Shaping a minibinder against the ParE protein of Inquilinus

The starting design is a 64-residue minibinder with four helices, modelled against the plasmid stabilization protein ParE from Inquilinus.

Target sequence: MARRRWQVRLTVEAEQDLVSIIAWTRRTFSASQARRYNETIIRAAAILANGPSVLGSIARDGVRPGIRTLHIAKSGRAGRHLLIYRQAGDNLITVLRILHDAMDLAQHLPADDDAE

Starting binder sequence: QNYYLDEKEVRKEYLRLKKYAKKYYKENGKIPDIKEVEKKFPLIKKAMGSEEAVRFFVENILEE

Modelled complex:
């Protein structure tokens, strides 16, 4: 009975979200603050290697079936963003977006179907 | 992301906070009272979202 680690992958859209968040932080504050915030986001994403239903994750089936969110503050460091993700296979979690926690989740999710 | 926040105004406040926090630390050997930081720098408070987030932010400034 081997313990299973999940693969965590960001979509192109989530990668673009991350780049935008870090660029804003660097422009507005500093490179040091941007690096620390990047580490916070990565640390939160690493939590998902433990599985899609980790402590602090919230099912969002009412917005879109199969969607879950994890607030990056669950990493143990302060933050204002959500990881928006779904299970994409037996051992794969795909992070679809990284959105500010003030954003309307339904308005900012990619289309559920053939959007690739 | 600068959702609801004017980037230029937030940056002005950040630069003021940096000067304030470093001077305070030099004079007192500790970080400023975070409630006073929130009061003096409301855009930083809004950007960070909580007292705890503001505290970490100030600590990061001082760890250069």
């Amino acid at each position: 009975m081997a313990r299973r680690r999940w693969q965590v992958r960001l979509t192109v859209e989530a990668e673009q979200d991350l780049v935008s968040i870090i660029a804003w932080t660097r422009r507005t504050f500093s490179a040091s603050q941007a690096r620390r915030y990047n580490e916070t986001i990565i640390r939160a994403a690493a939590i998902l290697a433990n599985g899609p239903s980790v402590l602090g994750s919230i099912a969002r089936d009412g917005v879109r079936p199969g969607i879950r969110t994890l607030h990056i503050a669950k990493s143990g460091r302060a933050g204002r963003h959500l990881l928006i993700y779904r299970q994409a296979g037996d051992n794969l979690i795909t992070v679809l977006r990284i959105l500010h926690d003030a954003m309307d989740l339904a308005q900012h999710l990619p289309a559920d179907d053939d959007a690739e | 992301q600068n959702y609801y926040l004017d980037e230029k105004e937030v940056r002005k406040e950040y630069l003021r906070l940096k000067k304030y926090a470093k001077k305070y630390y030099k004079e007192n050997g500790k970080i400023p009272d975070i409630k006073e930081v929130e009061k003096k720098f409301p855009l930083i408070k809004k950007a960070m979202g909580s007292e705890e987030a503001v505290r970490f932010f100030v600590e990061n400034i001082l760890e250069e």

The binder's first helix lies against a helix of the target. Its Glu7 forms a salt bridge with target Arg27, its Arg11 hydrogen bonds to the backbone of target Arg27, Thr28 and Phe29, and its Val10, Tyr14, Met48 and Phe57 gather around target Phe29. The fourth helix reaches target Gln33, Arg36 and Ala78, while binder Tyr3 rests on target Ala102.

All structures and binding outcomes here are computed, and none has been measured. Each design is compared with the parent, the best design up to that point. Replacements are always in the binder, and target residues are marked as such.

Problem: How does p.Glu38Met with p.Met48Gln rate as a change to binding?

Solution: Beneficial, by prediction, and this design becomes the parent. Position 38, in the second helix, has no steady target contact before or after. In the third helix, Met48 packs against target Phe29, whereas Gln48 only grazes it and target Arg80. The contacts do not explain the gain, and neither replacement can claim it alone.

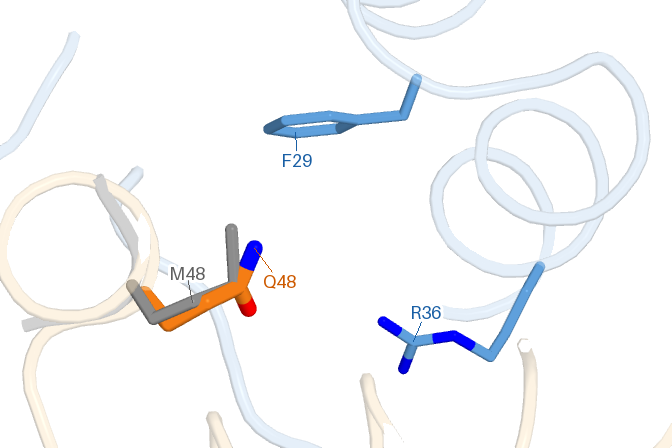
The p.Met48Gln site with target Phe29 and Arg36, showing the old side chain in gray, the new one in orange and target residues in blue. Throughout, dashed lines are the polar contacts of just the one model drawn; the discussion ignores those that don't recur across predictions.

Problem: Does p.Tyr4Phe with p.Ile44Leu leave affinity intact?

Solution: No, predicted affinity drops sharply. In the N-terminal loop, Tyr4 brushes target His100, while Phe4, lacking the hydroxyl, settles on target Met103. Leu44 in the third helix sits more fully on target Phe29 than isoleucine does, and Tyr14 picks up target Gln33. The added packing offers no explanation for the loss.

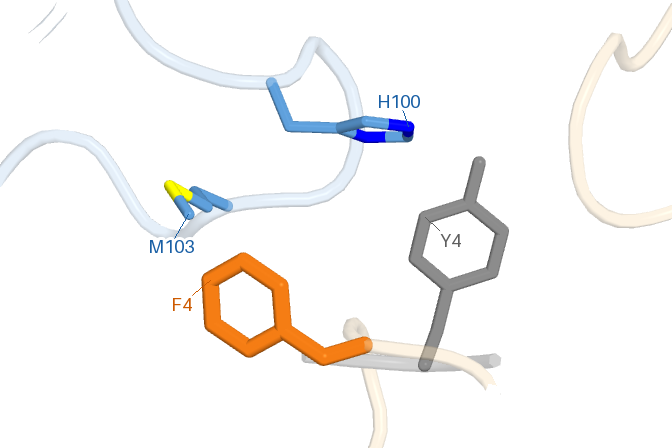
The p.Tyr4Phe replacement beside target His100 and Met103.

Problem: Does p.Tyr3Lys with p.Arg11Val affect how the binder binds?

Solution: It seems to: modelled binding weakens greatly, and no reliable pose emerges. Tyr3 has no steady contact in this parent, but Arg11 hydrogen bonds to the backbone of target Arg27, Thr28 and Phe29. Valine's short, nonpolar side chain cannot make those bonds, so it is the likelier culprit, though Lys3 may contribute.

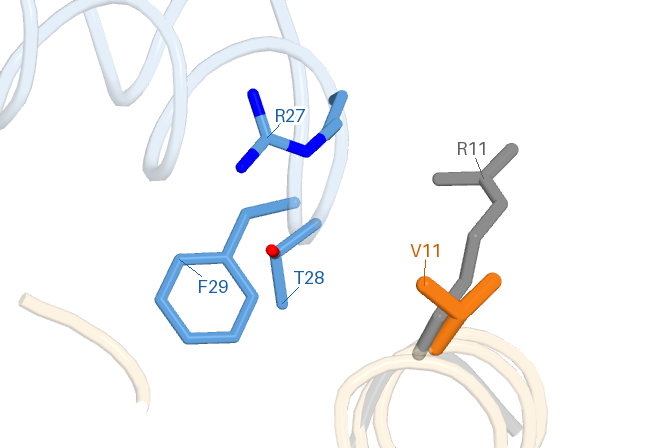
The p.Arg11Val replacement with target Arg27, Thr28 and Phe29.

Problem: After p.Tyr4Asn, does the binder bind more or less avidly?

Solution: Less avidly, the prediction says. Tyr4 lightly touches target His100, and the smaller, polar asparagine finds no lasting partner. So faint a contact is only a tentative explanation, and a change in the loop's preferred shape could also matter.

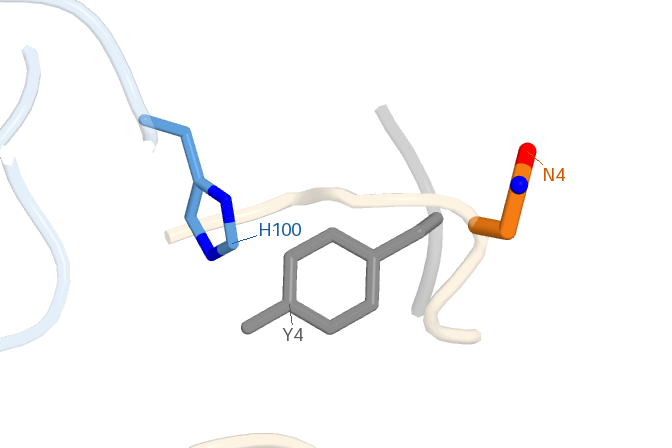
The p.Tyr4Asn replacement near target His100.

Problem: How does p.Glu7Pro with p.Tyr14Arg rate?

Solution: Very harmful, by prediction, with no trustworthy placement on the target. Proline gives up Glu7's salt bridge to target Arg27 and may distort the first helix. Arginine puts a charge where Tyr14's ring lies against target Phe29. Either could be responsible.

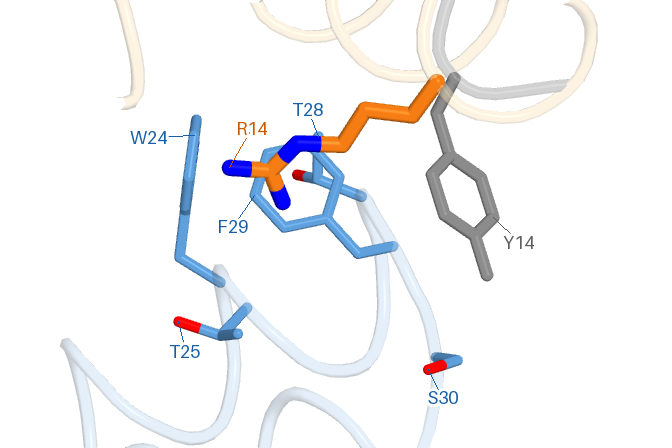
The p.Tyr14Arg replacement, laid onto the parent's pose, with target Trp24, Thr25, Thr28, Phe29 and Ser30.

Problem: Is affinity preserved with p.Gln48Glu?

Solution: No, computed affinity falls steeply, and the pose becomes uncertain. Gln48 sits at the edge of target Phe29 and Arg80. Glutamate is nearly the same shape, which points to its charge: holding it beside a hydrophobic patch may cost more than the nearby arginine can repay.

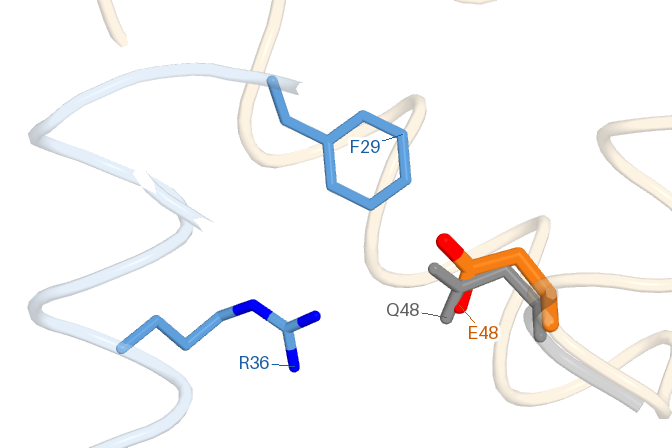
The p.Gln48Glu replacement, laid onto the parent's pose, with target Phe29 and Arg36.

Problem: Does p.Phe56Glu make a difference to binding?

Solution: It seems to: predicted binding improves, and this design is the new parent. Phe56, in the fourth helix, only skims target Arg36. Glu56 forms a salt bridge with that arginine, packs along target Arg77 and Ala78, and hydrogen bonds to the backbone of target Ala78. A carboxylate plausibly suits this positively charged surface better than a ring. Farther off, binder Gln1 and Asn2 gain hydrogen bonds to target His81 and His100, respectively.

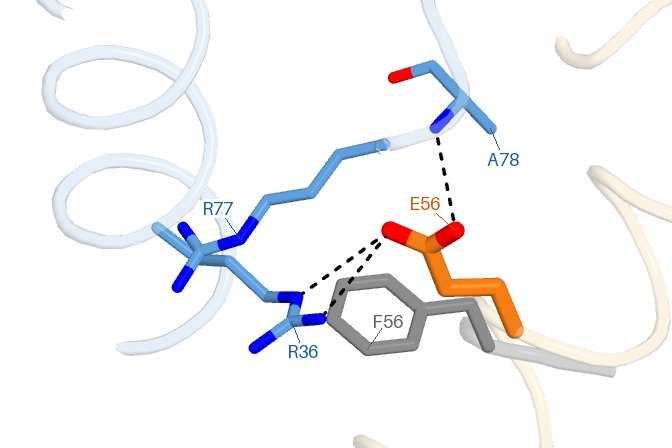
The p.Phe56Glu replacement among target Arg36, Arg77 and Ala78.

Problem: After p.Tyr4Gln and p.Glu7Met, is binding tighter or looser?

Solution: Much looser, in the model. Tyr4 packs on target His100 and Ala102 in this parent, and Gln4 keeps neither. Met7 lies against target Arg27 and Thr28 but cannot form the salt bridge. Binder Tyr3 takes up target His100, yet Gln1 lets go of target Ile21 and His81, and Asn2 of target Trp24. Both the lost charge pair and the loosened N-terminus may count.

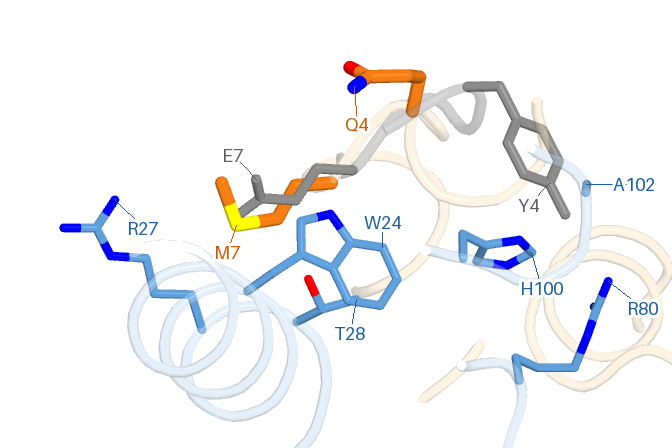
The p.Glu7Met and p.Tyr4Gln replacements with target Trp24, Arg27, Thr28, Arg80, His100 and Ala102.

Problem: How does p.Tyr4Ser with p.Ala53Gly rate?

Solution: Beneficial, according to the prediction, and both replacements pass into the new parent. Ser4 gives up tyrosine's packing on target His100 and Ala102, and binder Tyr3 steps in against that histidine. Position 53, in the fourth helix, just brushes target Ala78 either way. Smaller residues may let the binder settle better, but Tyr3 also gains this contact in the unfavorable Gln4 design, so the cause remains open.

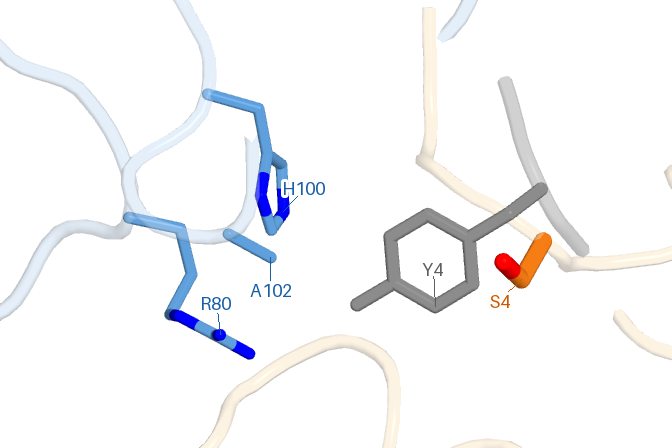
The p.Tyr4Ser replacement near target Arg80, His100 and Ala102.

Problem: Does affinity hold after p.Glu7Ala and p.Arg11Asp?

Solution: No, it is predicted to drop a long way, and no dependable pose is found. Ala7 cannot pair with target Arg27, and Asp11 cannot donate Arg11's hydrogen bonds. The target helix ends around Phe29, where exposed backbone carbonyls would be expected to welcome a positive side chain and repel a negative one.

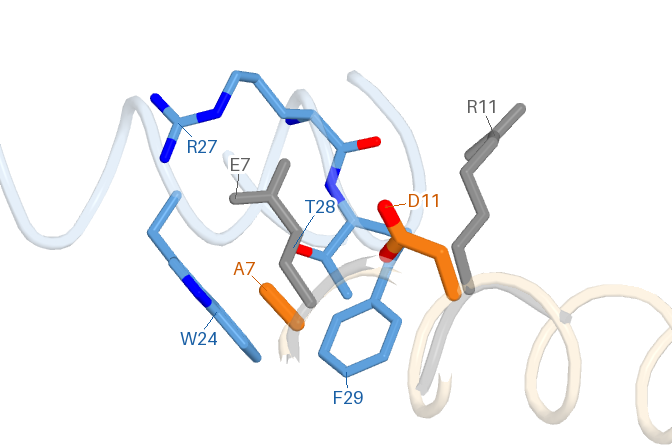
The p.Arg11Asp and p.Glu7Ala replacements, laid onto the parent's pose, with target Trp24, Arg27, Thr28 and Phe29.

Problem: Does p.Gln1Phe with p.Phe57Tyr affect binding?

Solution: It appears to: computed binding is far weaker. Gln1 rests on target Ile21 and Met103, while Phe1 finds no steady contact. Tyr57, in the fourth helix, retains phenylalanine's contacts with target Phe29 and Gln33. However, the pose shifts, Asn2 leaves target Trp24, and Arg11 loses its bond to the backbone of target Thr28. Either the terminal ring or the added hydroxyl could be displacing the binder.

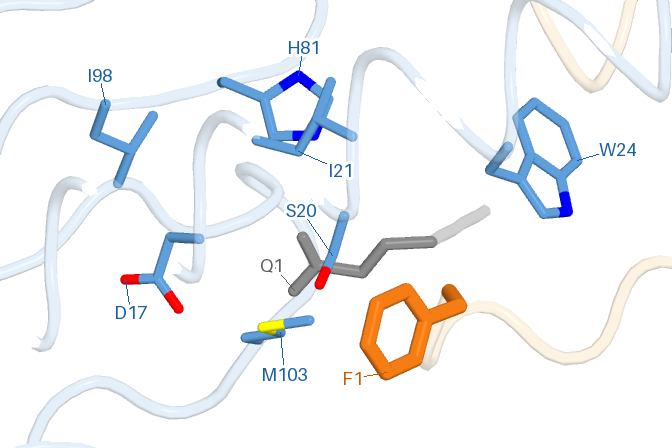
The p.Gln1Phe replacement with target Asp17, Ser20, Ile21, Trp24, His81, Ile98 and Met103.

Problem: With p.Ala47Leu and p.Asn60Asp, does the binder bind more or less avidly?

Solution: Far less avidly, by prediction. Leu47, in the third helix, reaches target Trp24, Phe29 and Arg80, where alanine makes only glancing contact. Asp60, in the fourth, trades asparagine's hydrogen bonds to target Ser32 and Gln33 for salt bridges with target Arg36 and Arg77. Binder Glu56 and Glu63 gain salt bridges too, but Asn2 and Tyr3 slip off target Trp24 and His100. The new charge pairs apparently fail to offset what is lost.

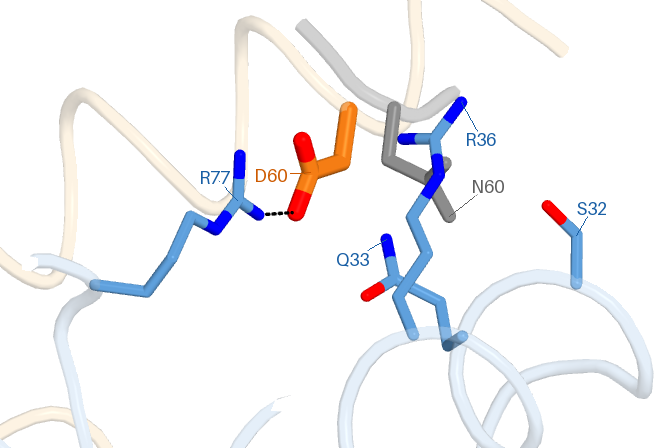
The p.Asn60Asp replacement with target Ser32, Gln33, Arg36 and Arg77.

Problem: How does p.Arg11Trp with p.Phe57Leu rate?

Solution: Strongly harmful, the model suggests. Trp11 still packs on target Thr28 but makes none of arginine's backbone hydrogen bonds, while Leu57 keeps the contacts of Phe57. Binder Glu7 shifts its packing from target Arg27 to Trp24, Tyr14 bonds to target Gln33, and Tyr3 leaves target Met103. The missing Arg11 bonds are the likeliest cause, though they are not tested alone.

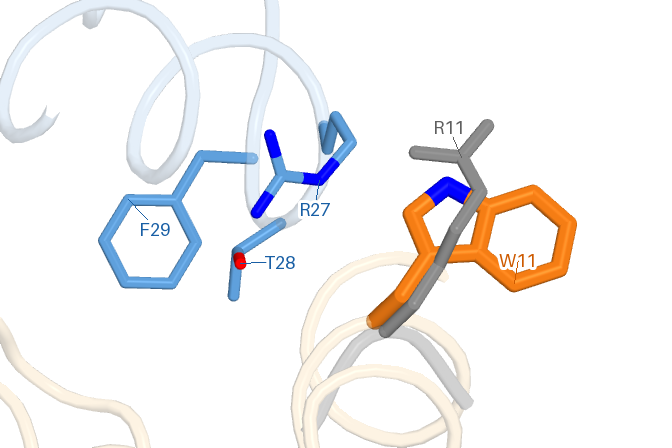
The p.Arg11Trp replacement against target Arg27, Thr28 and Phe29.

Problem: Does p.Tyr14Trp with p.Glu52Leu leave affinity intact?

Solution: No, expected affinity drops heavily. Trp14 keeps the packing on target Phe29, adds a hydrogen bond to its backbone and reaches target Gln33. Leu52, in the fourth helix, packs on target Ala78, which glutamate hardly reaches. These contacts leave the result unexplained, although removing an acid near the target's arginines could play a part.

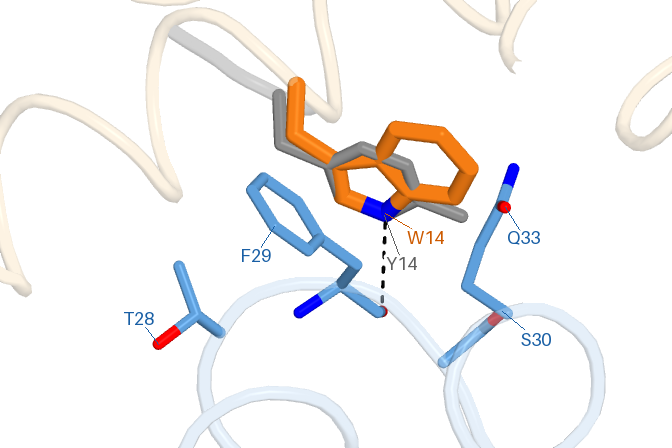
The p.Tyr14Trp replacement with target Thr28, Phe29, Ser30 and Gln33.

Problem: Does p.Glu7Phe with p.Lys46His change how the binder binds?

Solution: It seems to: predicted binding weakens greatly. Phe7 lies against target Trp24 and Arg27, at the price of the salt bridge. His46, in the third helix, keeps lysine's hydrogen bond to target Arg80, which comes from the binder's backbone. Suspicion therefore falls mainly on position 7, where aromatic packing seems a poor substitute for the charge pair.

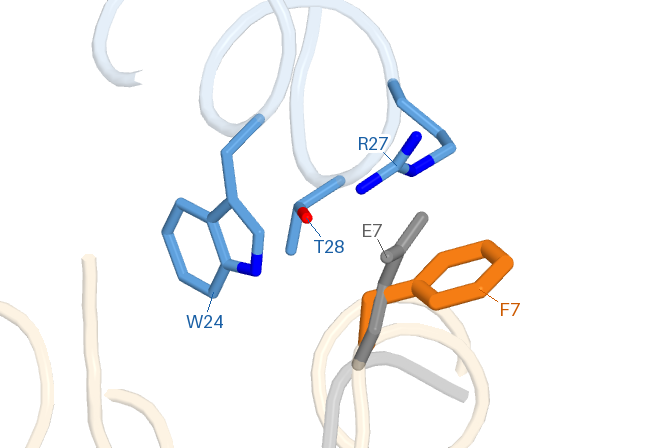
The p.Glu7Phe replacement with target Trp24, Arg27 and Thr28.

Problem: After p.Val10Met, is binding stronger or weaker?

Solution: Weaker, as modelled. Both side chains pack from the first helix onto target Thr28 and Phe29, but with methionine, binder Asn2 loses target Trp24 and Glu7 loses target Thr28. The longer side chain may push its neighbors away from a spot that compact valine already fills.

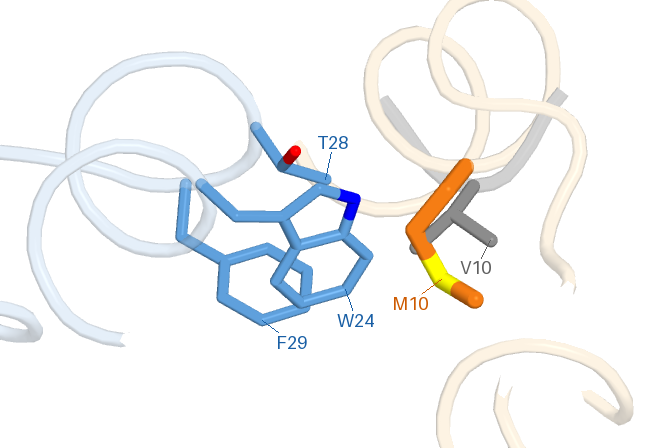
The p.Val10Met replacement with target Trp24, Thr28 and Phe29.

Problem: How does p.Gln48Met rate?

Solution: Neutral, most likely: predicted binding is about the same, and the parent keeps Gln48. Restoring methionine turns a light touch on target Phe29 into proper packing, with no evident benefit. The position seems to accept either uncharged residue. This hints that Met38 lay behind the earlier gain, though the rest of the binder has changed since.

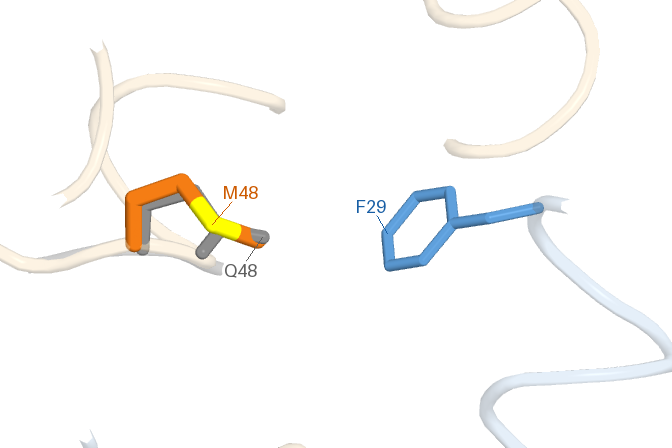
The p.Gln48Met replacement beside target Phe29.

Problem: Does affinity survive p.Gln1Leu and p.Glu56Leu?

Solution: Not fully, as predicted affinity drops. Leu1 lies on target Ser20 instead of Ile21 and Met103. Leu56 only skims target Arg36 and Ala78, losing glutamate's hydrogen bond to the latter's backbone and its packing on target Arg77. Binder Glu52 settles on target Ala78, while Asn60 shifts its packing from target Arg36 to Ser32. The result fits a preference for an acid at 56, though Leu1 may share the blame.

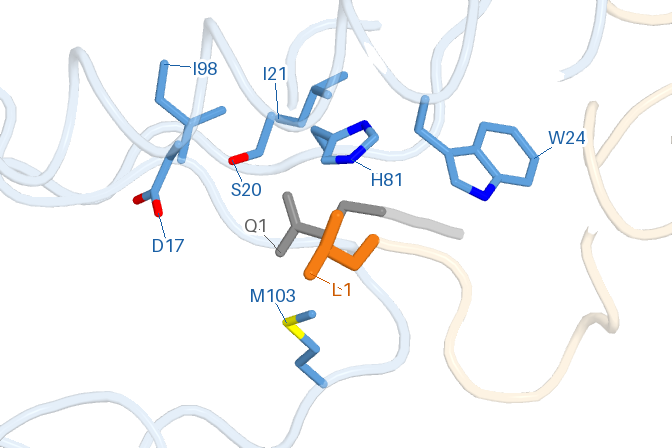
The p.Gln1Leu replacement with target Asp17, Ser20, Ile21, Trp24, His81, Ile98 and Met103.

Problem: Does p.Glu52Trp with p.Glu56Phe affect binding?

Solution: It appears to: computed binding is much weaker. Trp52 spreads across target Ala73, Gly76, Arg77 and Ala78. Phe56 stays on target Arg77 but cannot make the backbone hydrogen bond, and Glu7 loses target Thr28. Broad ring contacts probably do not compensate for removing two acids beside this basic loop.

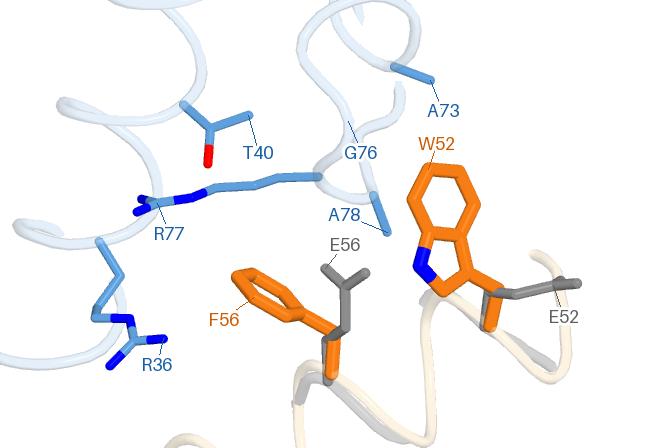
The p.Glu56Phe and p.Glu52Trp replacements with target Arg36, Thr40, Ala73, Gly76, Arg77 and Ala78.

The best design overall carries p.Tyr4Ser, p.Glu38Met, p.Met48Gln, p.Ala53Gly and p.Phe56Glu. It is predicted to bind far better than the start, with a confidently modelled interface.

Final binder sequence: QNYSLDEKEVRKEYLRLKKYAKKYYKENGKIPDIKEVMKKFPLIKKAQGSEEGVREFVENILEE

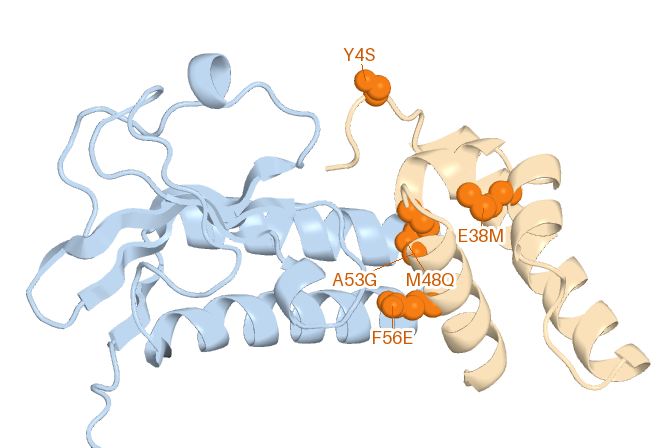
The whole final complex, with the target in pale blue, the binder in pale orange and side chains that differ from the start as orange spheres.

The predictions favor a binder that holds the target's Arg27 to Phe29 stretch with an acid at position 7 and an arginine at 11. Every design that replaces either fares far worse, although each also carries a second replacement. Around target Phe29, they favor compact Val10, the rings of Tyr14 and Phe57, and uncharged glutamine or methionine at 48.

On the fourth helix, the best-supported gain is glutamate at 56, which bonds to the backbone of target Ala78 beside the target's arginines. Neutral Asn60 supplies hydrogen bonds to target Ser32 and Gln33. At the N-terminus, the favored arrangement has Gln1 on target Ile21 and Met103, Asn2 on target Trp24, and Tyr3 on target His100, Ala102 and Met103. Ser4 and Gly53 are supported only as a pair.

The models argue against a negative charge at 48, a longer side chain at 10, and trading the key polar residues for hydrophobic bulk. Extra packing or salt bridges often accompany worse predicted binding here, so a new contact is best judged alongside whatever it displaces.